Side-chain edits in a minibinder against a Bifidobacterium GTP-binding protein

The target is a GTP-binding protein from Bifidobacterium, possibly a single domain of it. Its site combines exposed strands with an adjoining, largely hydrophobic surface. The binder has 63 residues. All structures and changes in binding described here are computed; none has been measured.

Target sequence: MFNVDDSELQNSELKKKLADSVAPAPAIFLNAQFESELTELDEADAREMLQDAGLEESGLDQLARVGFDILGLQTFLTAGEKEVRAWQIHKGWTAPQAAGVIHTDFEKGFIKAEVVSYDDFVDANGSMAKIKEEGKLRLEGKDYVMQDGDIVEFKFNVSKA

Starting binder sequence: QSAYDAMERFADANNFTFTFTRGDDDDGLRSLAFRRRDDDTSDDRRVRALIFLYYAAKYLRRQ

In the starting model, the binder's second strand, from Arg30 to Arg36, pairs through backbone hydrogen bonds with the target's Lys82, Val84, Ala86 and Gln88. The binder's second helix lies alongside, setting Val47, Leu50, Ile51 and Tyr54 against a target surface that includes Leu77, Tyr118, Phe121, Val122 and Ile151. Each trial edits the incumbent, the best design so far, and is compared with it.

The first trial changes Leu53 to Ile, and the prediction is that this leaves binding about unchanged. In the second helix, Leu53 packs against the target's Val84 and Arg85, whereas Ile meets its Ala86. The pose shifts, with packing lost at the binder's Val47 and Leu50 and contacts gained at its Phe34 and Arg61. These changes may offset one another, and the incumbent stays.

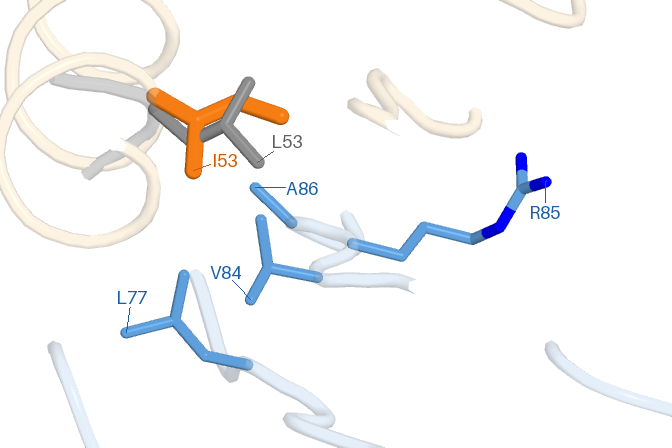
Leu53 to Ile near the target's Leu77, Val84, Arg85 and Ala86, with the old side chain gray, the new one orange and target residues blue. Only one of the repeated predictions is pictured each time, with dashes for its possible hydrogen bonds; only those that persist from model to model count as bonds in the text.

Introducing Ser31 to Val with Leu32 to Ala brings a large predicted decline in binding. Both sit in the pairing strand, where Ser31 hydrogen-bonds to the target's Arg85 and Leu32 pairs with the backbone of its Ala86. The variant cannot be placed reliably on the target. Val lacks the serine hydroxyl and Ala removes bulk that may support the strand, but the two effects cannot be separated.

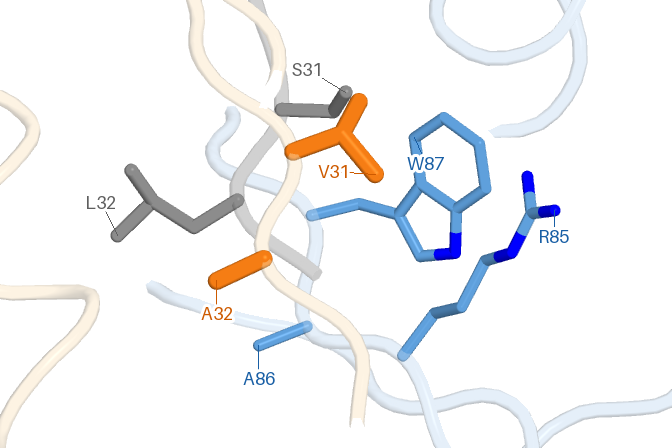
Ser31 to Val and Leu32 to Ala beside the target's Arg85, Ala86 and Trp87.

In terms of binding, Arg9 to Ser with Val47 to Leu is expected to put the binder on par with the incumbent. Arg9, in the first helix, has no lasting target contact, while Ser hydrogen-bonds to the target's Asn3. Leu47 keeps valine's packing on the target's Phe121 and Asn125 and adds Val122. The larger hydrophobic group seems to fit without clear benefit, and neither edit is kept.

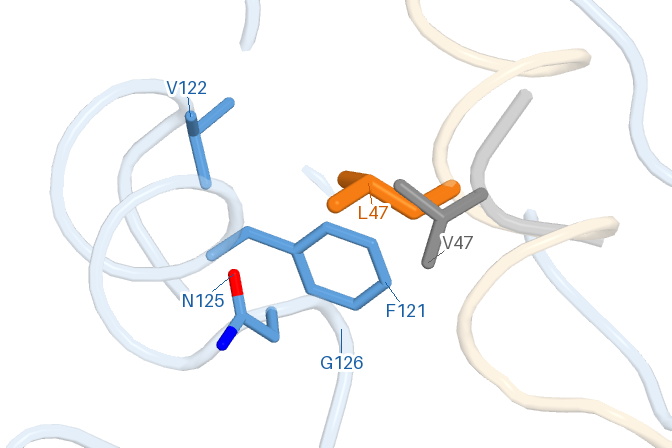
Val47 to Leu beside the target's Phe121, Val122, Asn125 and Gly126.

Between the incumbent and a variant combining Arg9 to Ser with Phe34 to Asn, the better predicted binder is the incumbent, by a wide margin. Phe34 pairs with the backbone of the target's Val84, and the variant has no dependable pose. Since Ser9 was tolerated in the previous combination, suspicion falls on Asn34, a small polar residue that generally suits strands poorly.

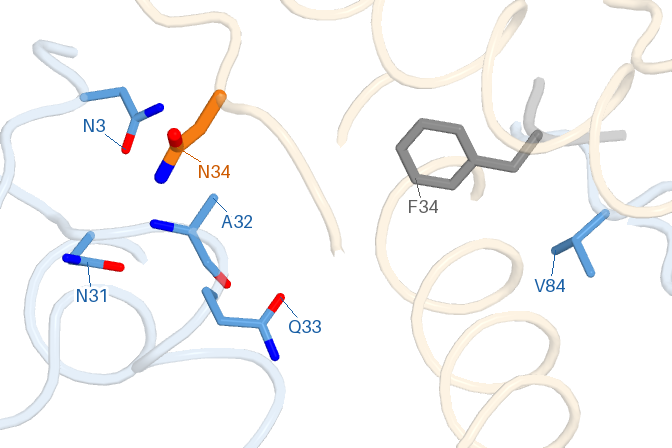
Phe34 to Asn with the target's Asn3, Asn31, Ala32, Gln33 and Val84.

The model suggests that Phe34 to Tyr with Arg62 to His greatly weakens binding. Arg62, near the binder's C-terminus, only grazes the target's Val66, and again the variant's placement is uncertain. Tyr keeps the ring but adds a hydroxyl that may be hard to accommodate. Both Phe34 replacements would fit a need for a wholly nonpolar side chain, although neither is tested alone.

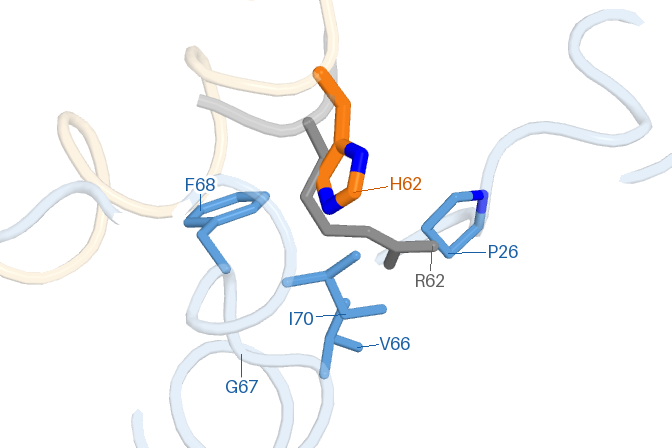
Arg62 to His near the target's Pro26, Val66, Gly67, Phe68 and Ile70.

Changing Arg30 to Leu yields a predicted improvement in binding. At the start of the pairing strand, Arg30 hydrogen-bonds to the backbone of the target's Val101 and Ile102. Leu gives up those bonds but retains the pairing with the target's Gln88, adding packing and another backbone hydrogen bond there. As the pose shifts, the binder's Leu29 settles against the target's Gln88 and Trp93. A closer fit at this end of the strand plausibly explains the gain, and the variant becomes the incumbent.

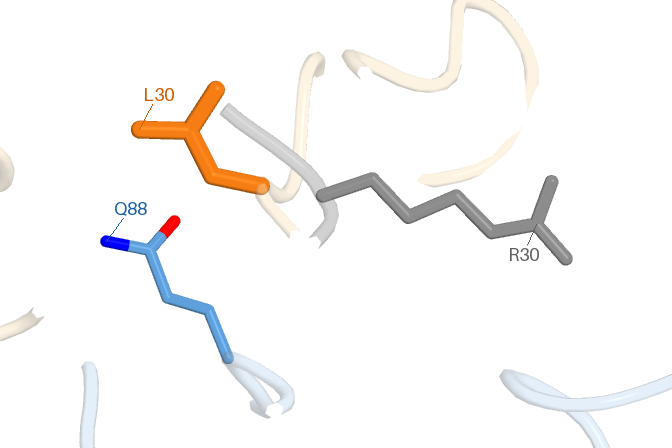
Arg30 to Leu beside the target's Gln88.

As a partner for the target, the binder with Leu29 to Ser is predicted to be far inferior to the incumbent. Leu29, in the loop before the strand, packs on the target's Gln88, His90 and Trp93. Ser holds none of these contacts, and the neighboring Leu30 loses a backbone hydrogen bond to Gln88. A small polar group apparently cannot anchor the loop on this partly aromatic patch.

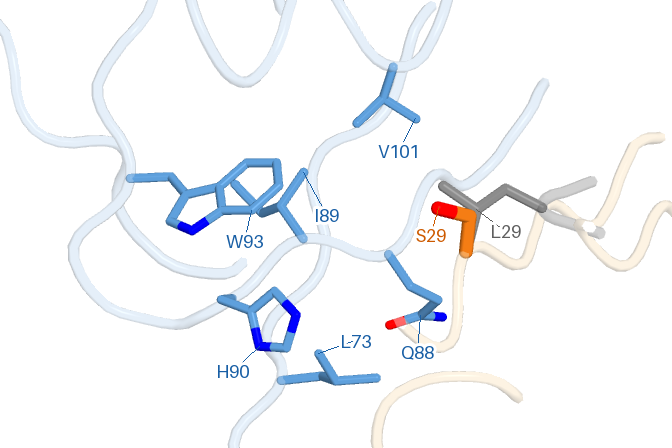
Leu29 to Ser near the target's Leu73, Gln88, His90 and Trp93.

Of the incumbent and the Asp43 to Pro variant, neither is clearly the better predicted binder. Asp43 rests against the target's Gly126, while Pro only brushes its Asn125 in a shifted pose. The position lies near the start of the second helix, where proline is often tolerated, and its contact appears to matter little. Asp43 is retained.

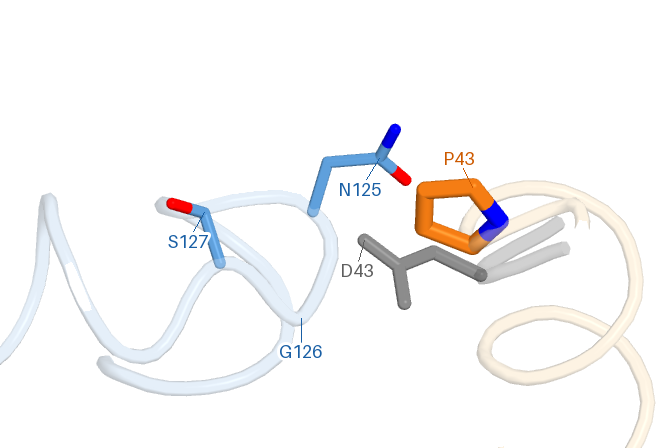
Asp43 to Pro beside the target's Asn125, Gly126 and Ser127.

The expectation for Leu29 to Phe is that it weakens binding. The ring keeps leucine's contacts with the target's Gln88, His90 and Trp93 and also reaches Leu73 and Ile89. However, the pose moves, and the binder's Leu30 loses its backbone pairing and packing with Gln88. The extra bulk may pry open the end of the strand. Taken with the serine result, this suggests that a medium-sized hydrophobic residue suits position 29.

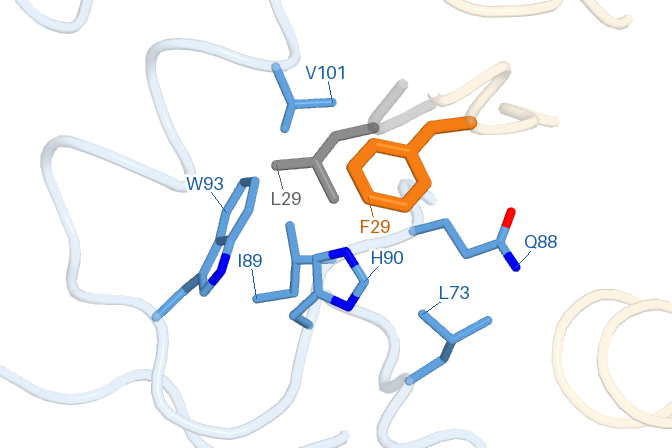
Leu29 to Phe among the target's Leu73, Gln88, Ile89, His90 and Trp93.

Introducing Tyr54 to Val produces a steep fall in predicted binding. From the second helix, Tyr54 packs on the target's Thr75, Leu77, Tyr118, Asp148 and Gly149 and hydrogen-bonds to Asp148. Val reaches only Leu77. The binder's Leu50 also loses the target's Tyr118, and its Lys58 loses a salt bridge to Asp148. Tyrosine probably suits this spot because its ring covers a nonpolar surface while its hydroxyl can meet an acidic rim.

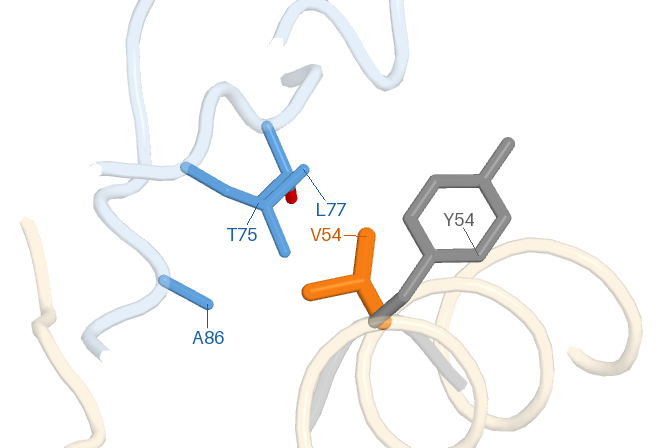
Tyr54 to Val near the target's Thr75, Leu77 and Ala86.

For binding the target, Arg35 to Lys with Ala57 to Lys is expected to leave the binder well below the incumbent. In the strand, Lys35 preserves the salt bridge to the target's Glu83 but lies near the like charge of Arg85 instead of Lys82. In the helix, Ala57 makes a backbone hydrogen bond to the target's Gln88, whereas Lys57 packs on its Thr75, and the binder's Arg61 leaves the target's Leu73. Crowding a charge into the interface could be costly, but neither edit is isolated.

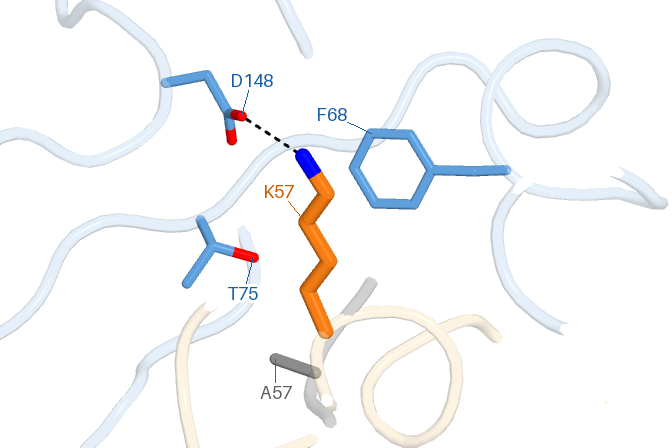
Ala57 to Lys near the target's Phe68, Thr75 and Asp148.

Comparing the incumbent with the Tyr55 to Asn variant, the better modelled binder is the incumbent. Tyr55 makes only glancing contact with the target's Tyr118, and Asn makes no persistent contact as the pose shifts. So small a change in contacts hardly explains the result. Asn may support the second helix less well.

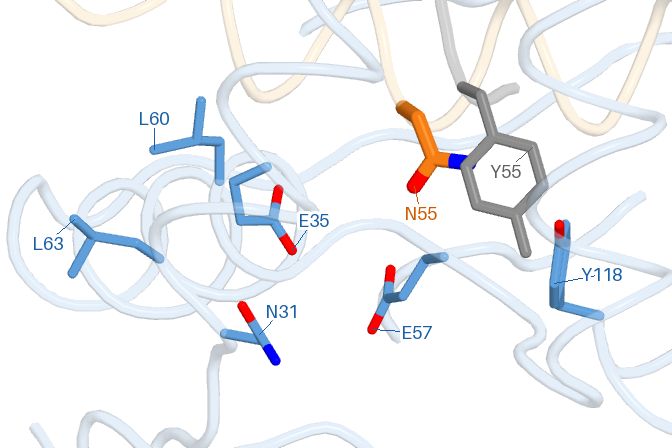
Tyr55 to Asn with the target's Asn31, Glu35, Glu57, Leu60, Leu63 and Tyr118.

The calculation indicates that Arg48 to Ile weakens binding. Neither side chain holds a steady contact with the target, so the effect is presumably indirect. The pose shifts and the binder's Leu50 loses its packing on the target's Val84, perhaps because a beta-branched residue alters how the second helix sits.

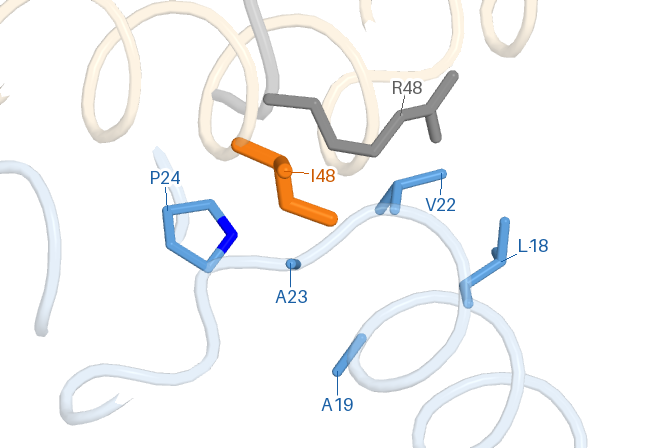
Arg48 to Ile with the target's Leu18, Ala19, Val22, Ala23 and Pro24.

Changing Ala57 to Met gives a predicted gain in binding. Ala offers only its backbone hydrogen bond to the target's Gln88, while Met, in an adjusted pose, packs against the target's Thr75, Ala86, Trp87 and Gln88. Its flexible, uncharged side chain appears to fill space between the binder's helix and the target's strands. Lys is similarly long, so any part it played in the earlier decline more likely reflects charge than size. Met57 joins Leu30 in the new incumbent.

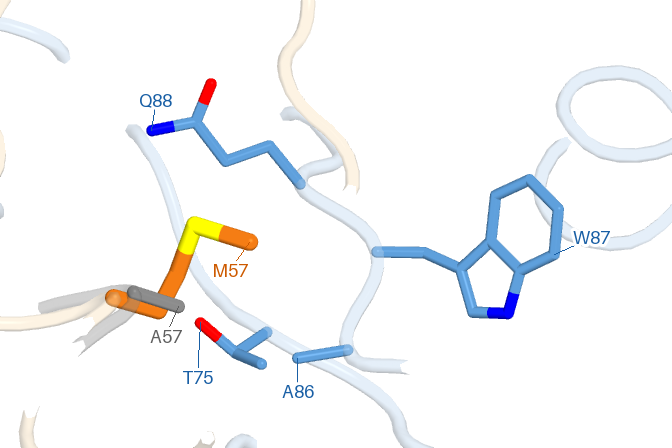
Ala57 to Met beside the target's Thr75, Ala86, Trp87 and Gln88.

In terms of binding, Tyr59 to His is predicted to leave the binder level with the incumbent. Late in the second helix, Tyr59 packs on the target's Phe34, and His keeps no regular contact. This contact, away from the main site, seems dispensable. The edit is not carried forward.

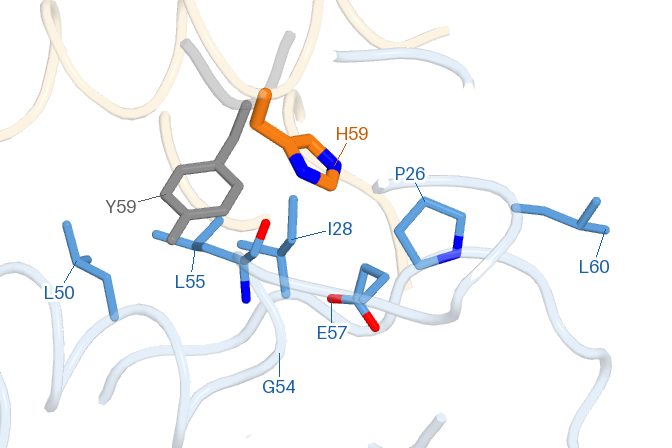
Tyr59 to His with the target's Pro26, Ile28, Leu50, Leu55, Glu57 and Leu60.

Of the incumbent and a variant with Gly28 to Arg and Lys58 to Gly, the better predicted binder is the variant. In the loop, Gly28 skims the target's Gln88, and Arg lightly touches its Leu73, Gln88 and His90. In the helix, Gly58 forfeits the salt bridge to the target's Asp148. The pose shifts: the binder's Leu29 trades packing on Gln88 for a backbone hydrogen bond, Leu30 gains the target's Val101, Arg61 gains its Gln74, and Asp27 lets go of its His90. This rearrangement may account for the gain, but neither edit can be credited alone. Both enter the incumbent.

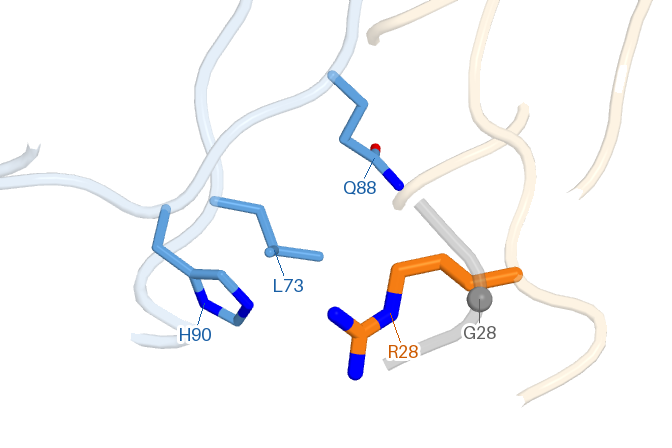
Gly28 to Arg near the target's Leu73, Gln88 and His90.

The prediction for Ala6 to Gln is that it weakens binding. Ala6, in the first helix, has no stable target contact, while Gln packs on the target's Phe29. In the altered pose, the binder's Leu29 regains packing on the target's Gln88 and Trp93, but Leu30 loses the target's Val101 and Val47 loses its Phe121. The new peripheral contact may come at the expense of the main site, although these mixed changes do not settle the cause.

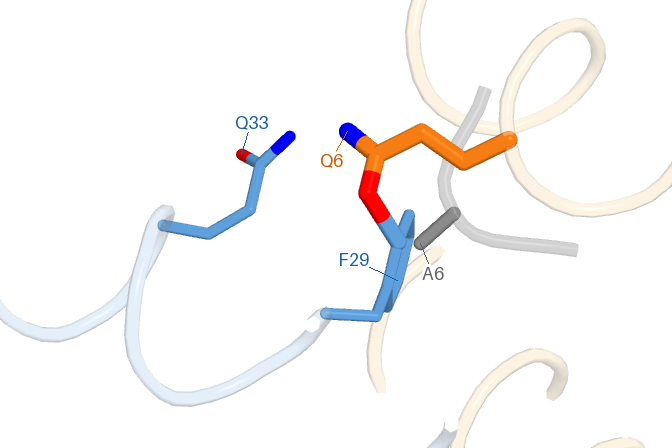
Ala6 to Gln beside the target's Phe29 and Gln33.

Introducing Asp43 to Asn with Leu53 to Thr leads to a large predicted loss of binding. Asn43 replaces packing on the target's Gly126 with faint contacts along that loop. Thr53 meets the target's Arg85 and Ala86 instead of Val84 and Arg85, and the binder's Arg46 also loses Val84. Because Pro43 and Ile53 were each tolerated, the smaller, more polar Thr is the likelier cause, though this remains an inference.

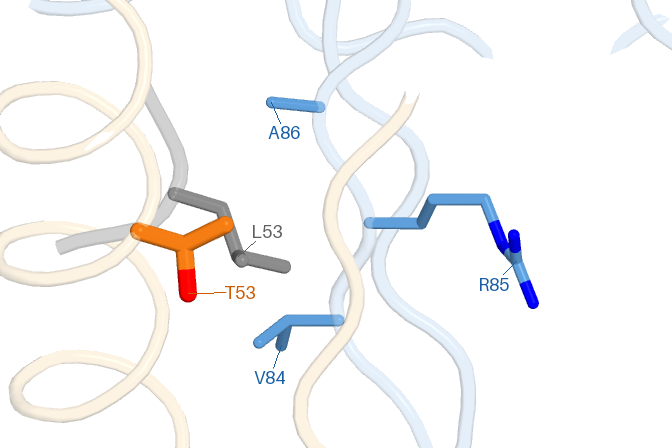
Leu53 to Thr beside the target's Val84, Arg85 and Ala86.

The best design overall carries Gly28 to Arg, Arg30 to Leu, Ala57 to Met and Lys58 to Gly. It is predicted to bind far better than the starting design, and its interface is modelled with confidence.

Final binder sequence: QSAYDAMERFADANNFTFTFTRGDDDDRLLSLAFRRRDDDTSDDRRVRALIFLYYAMGYLRRQ

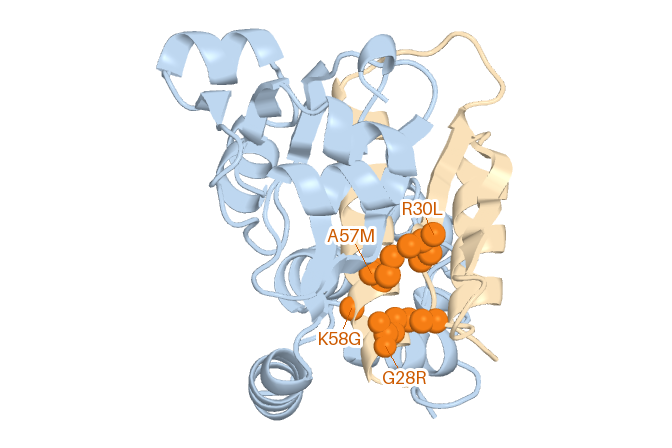
The final complex, with the target pale blue, the binder pale orange and side chains that differ from the start shown as orange spheres.

For this target, the predictions favor a binder strand that pairs with the target's backbone from Lys82 to Gln88. Leucine is preferred at binder positions 29 and 30, and Ser31, Leu32 and Phe34 are best preserved, although the evidence for those three comes from paired edits. Beside the strand, the binder's helix should present hydrophobic residues at 47, 50 and 51 to the surface around the target's Phe121, Val122 and Ile151, and Leu or Ile at 53 to the target's strand. Tyrosine at 54 serves both the target's Leu77 and its Asp148, and methionine at 57 fills the space by its Thr75 and Trp87. Binder positions 43 and 59 appear more permissive, and the salt bridge from 58 can be given up, at least alongside Arg28.

The predictions argue against shrinking Tyr54, placing Ser or Phe at 29, and probably against polar groups at 34 and 53 or a charge at 57. They also disfavor Gln6, Ile48 and Asn55, at positions that originally have little or no contact with the target. Added contacts appear most useful when they leave the strand pairing and the helix packing intact.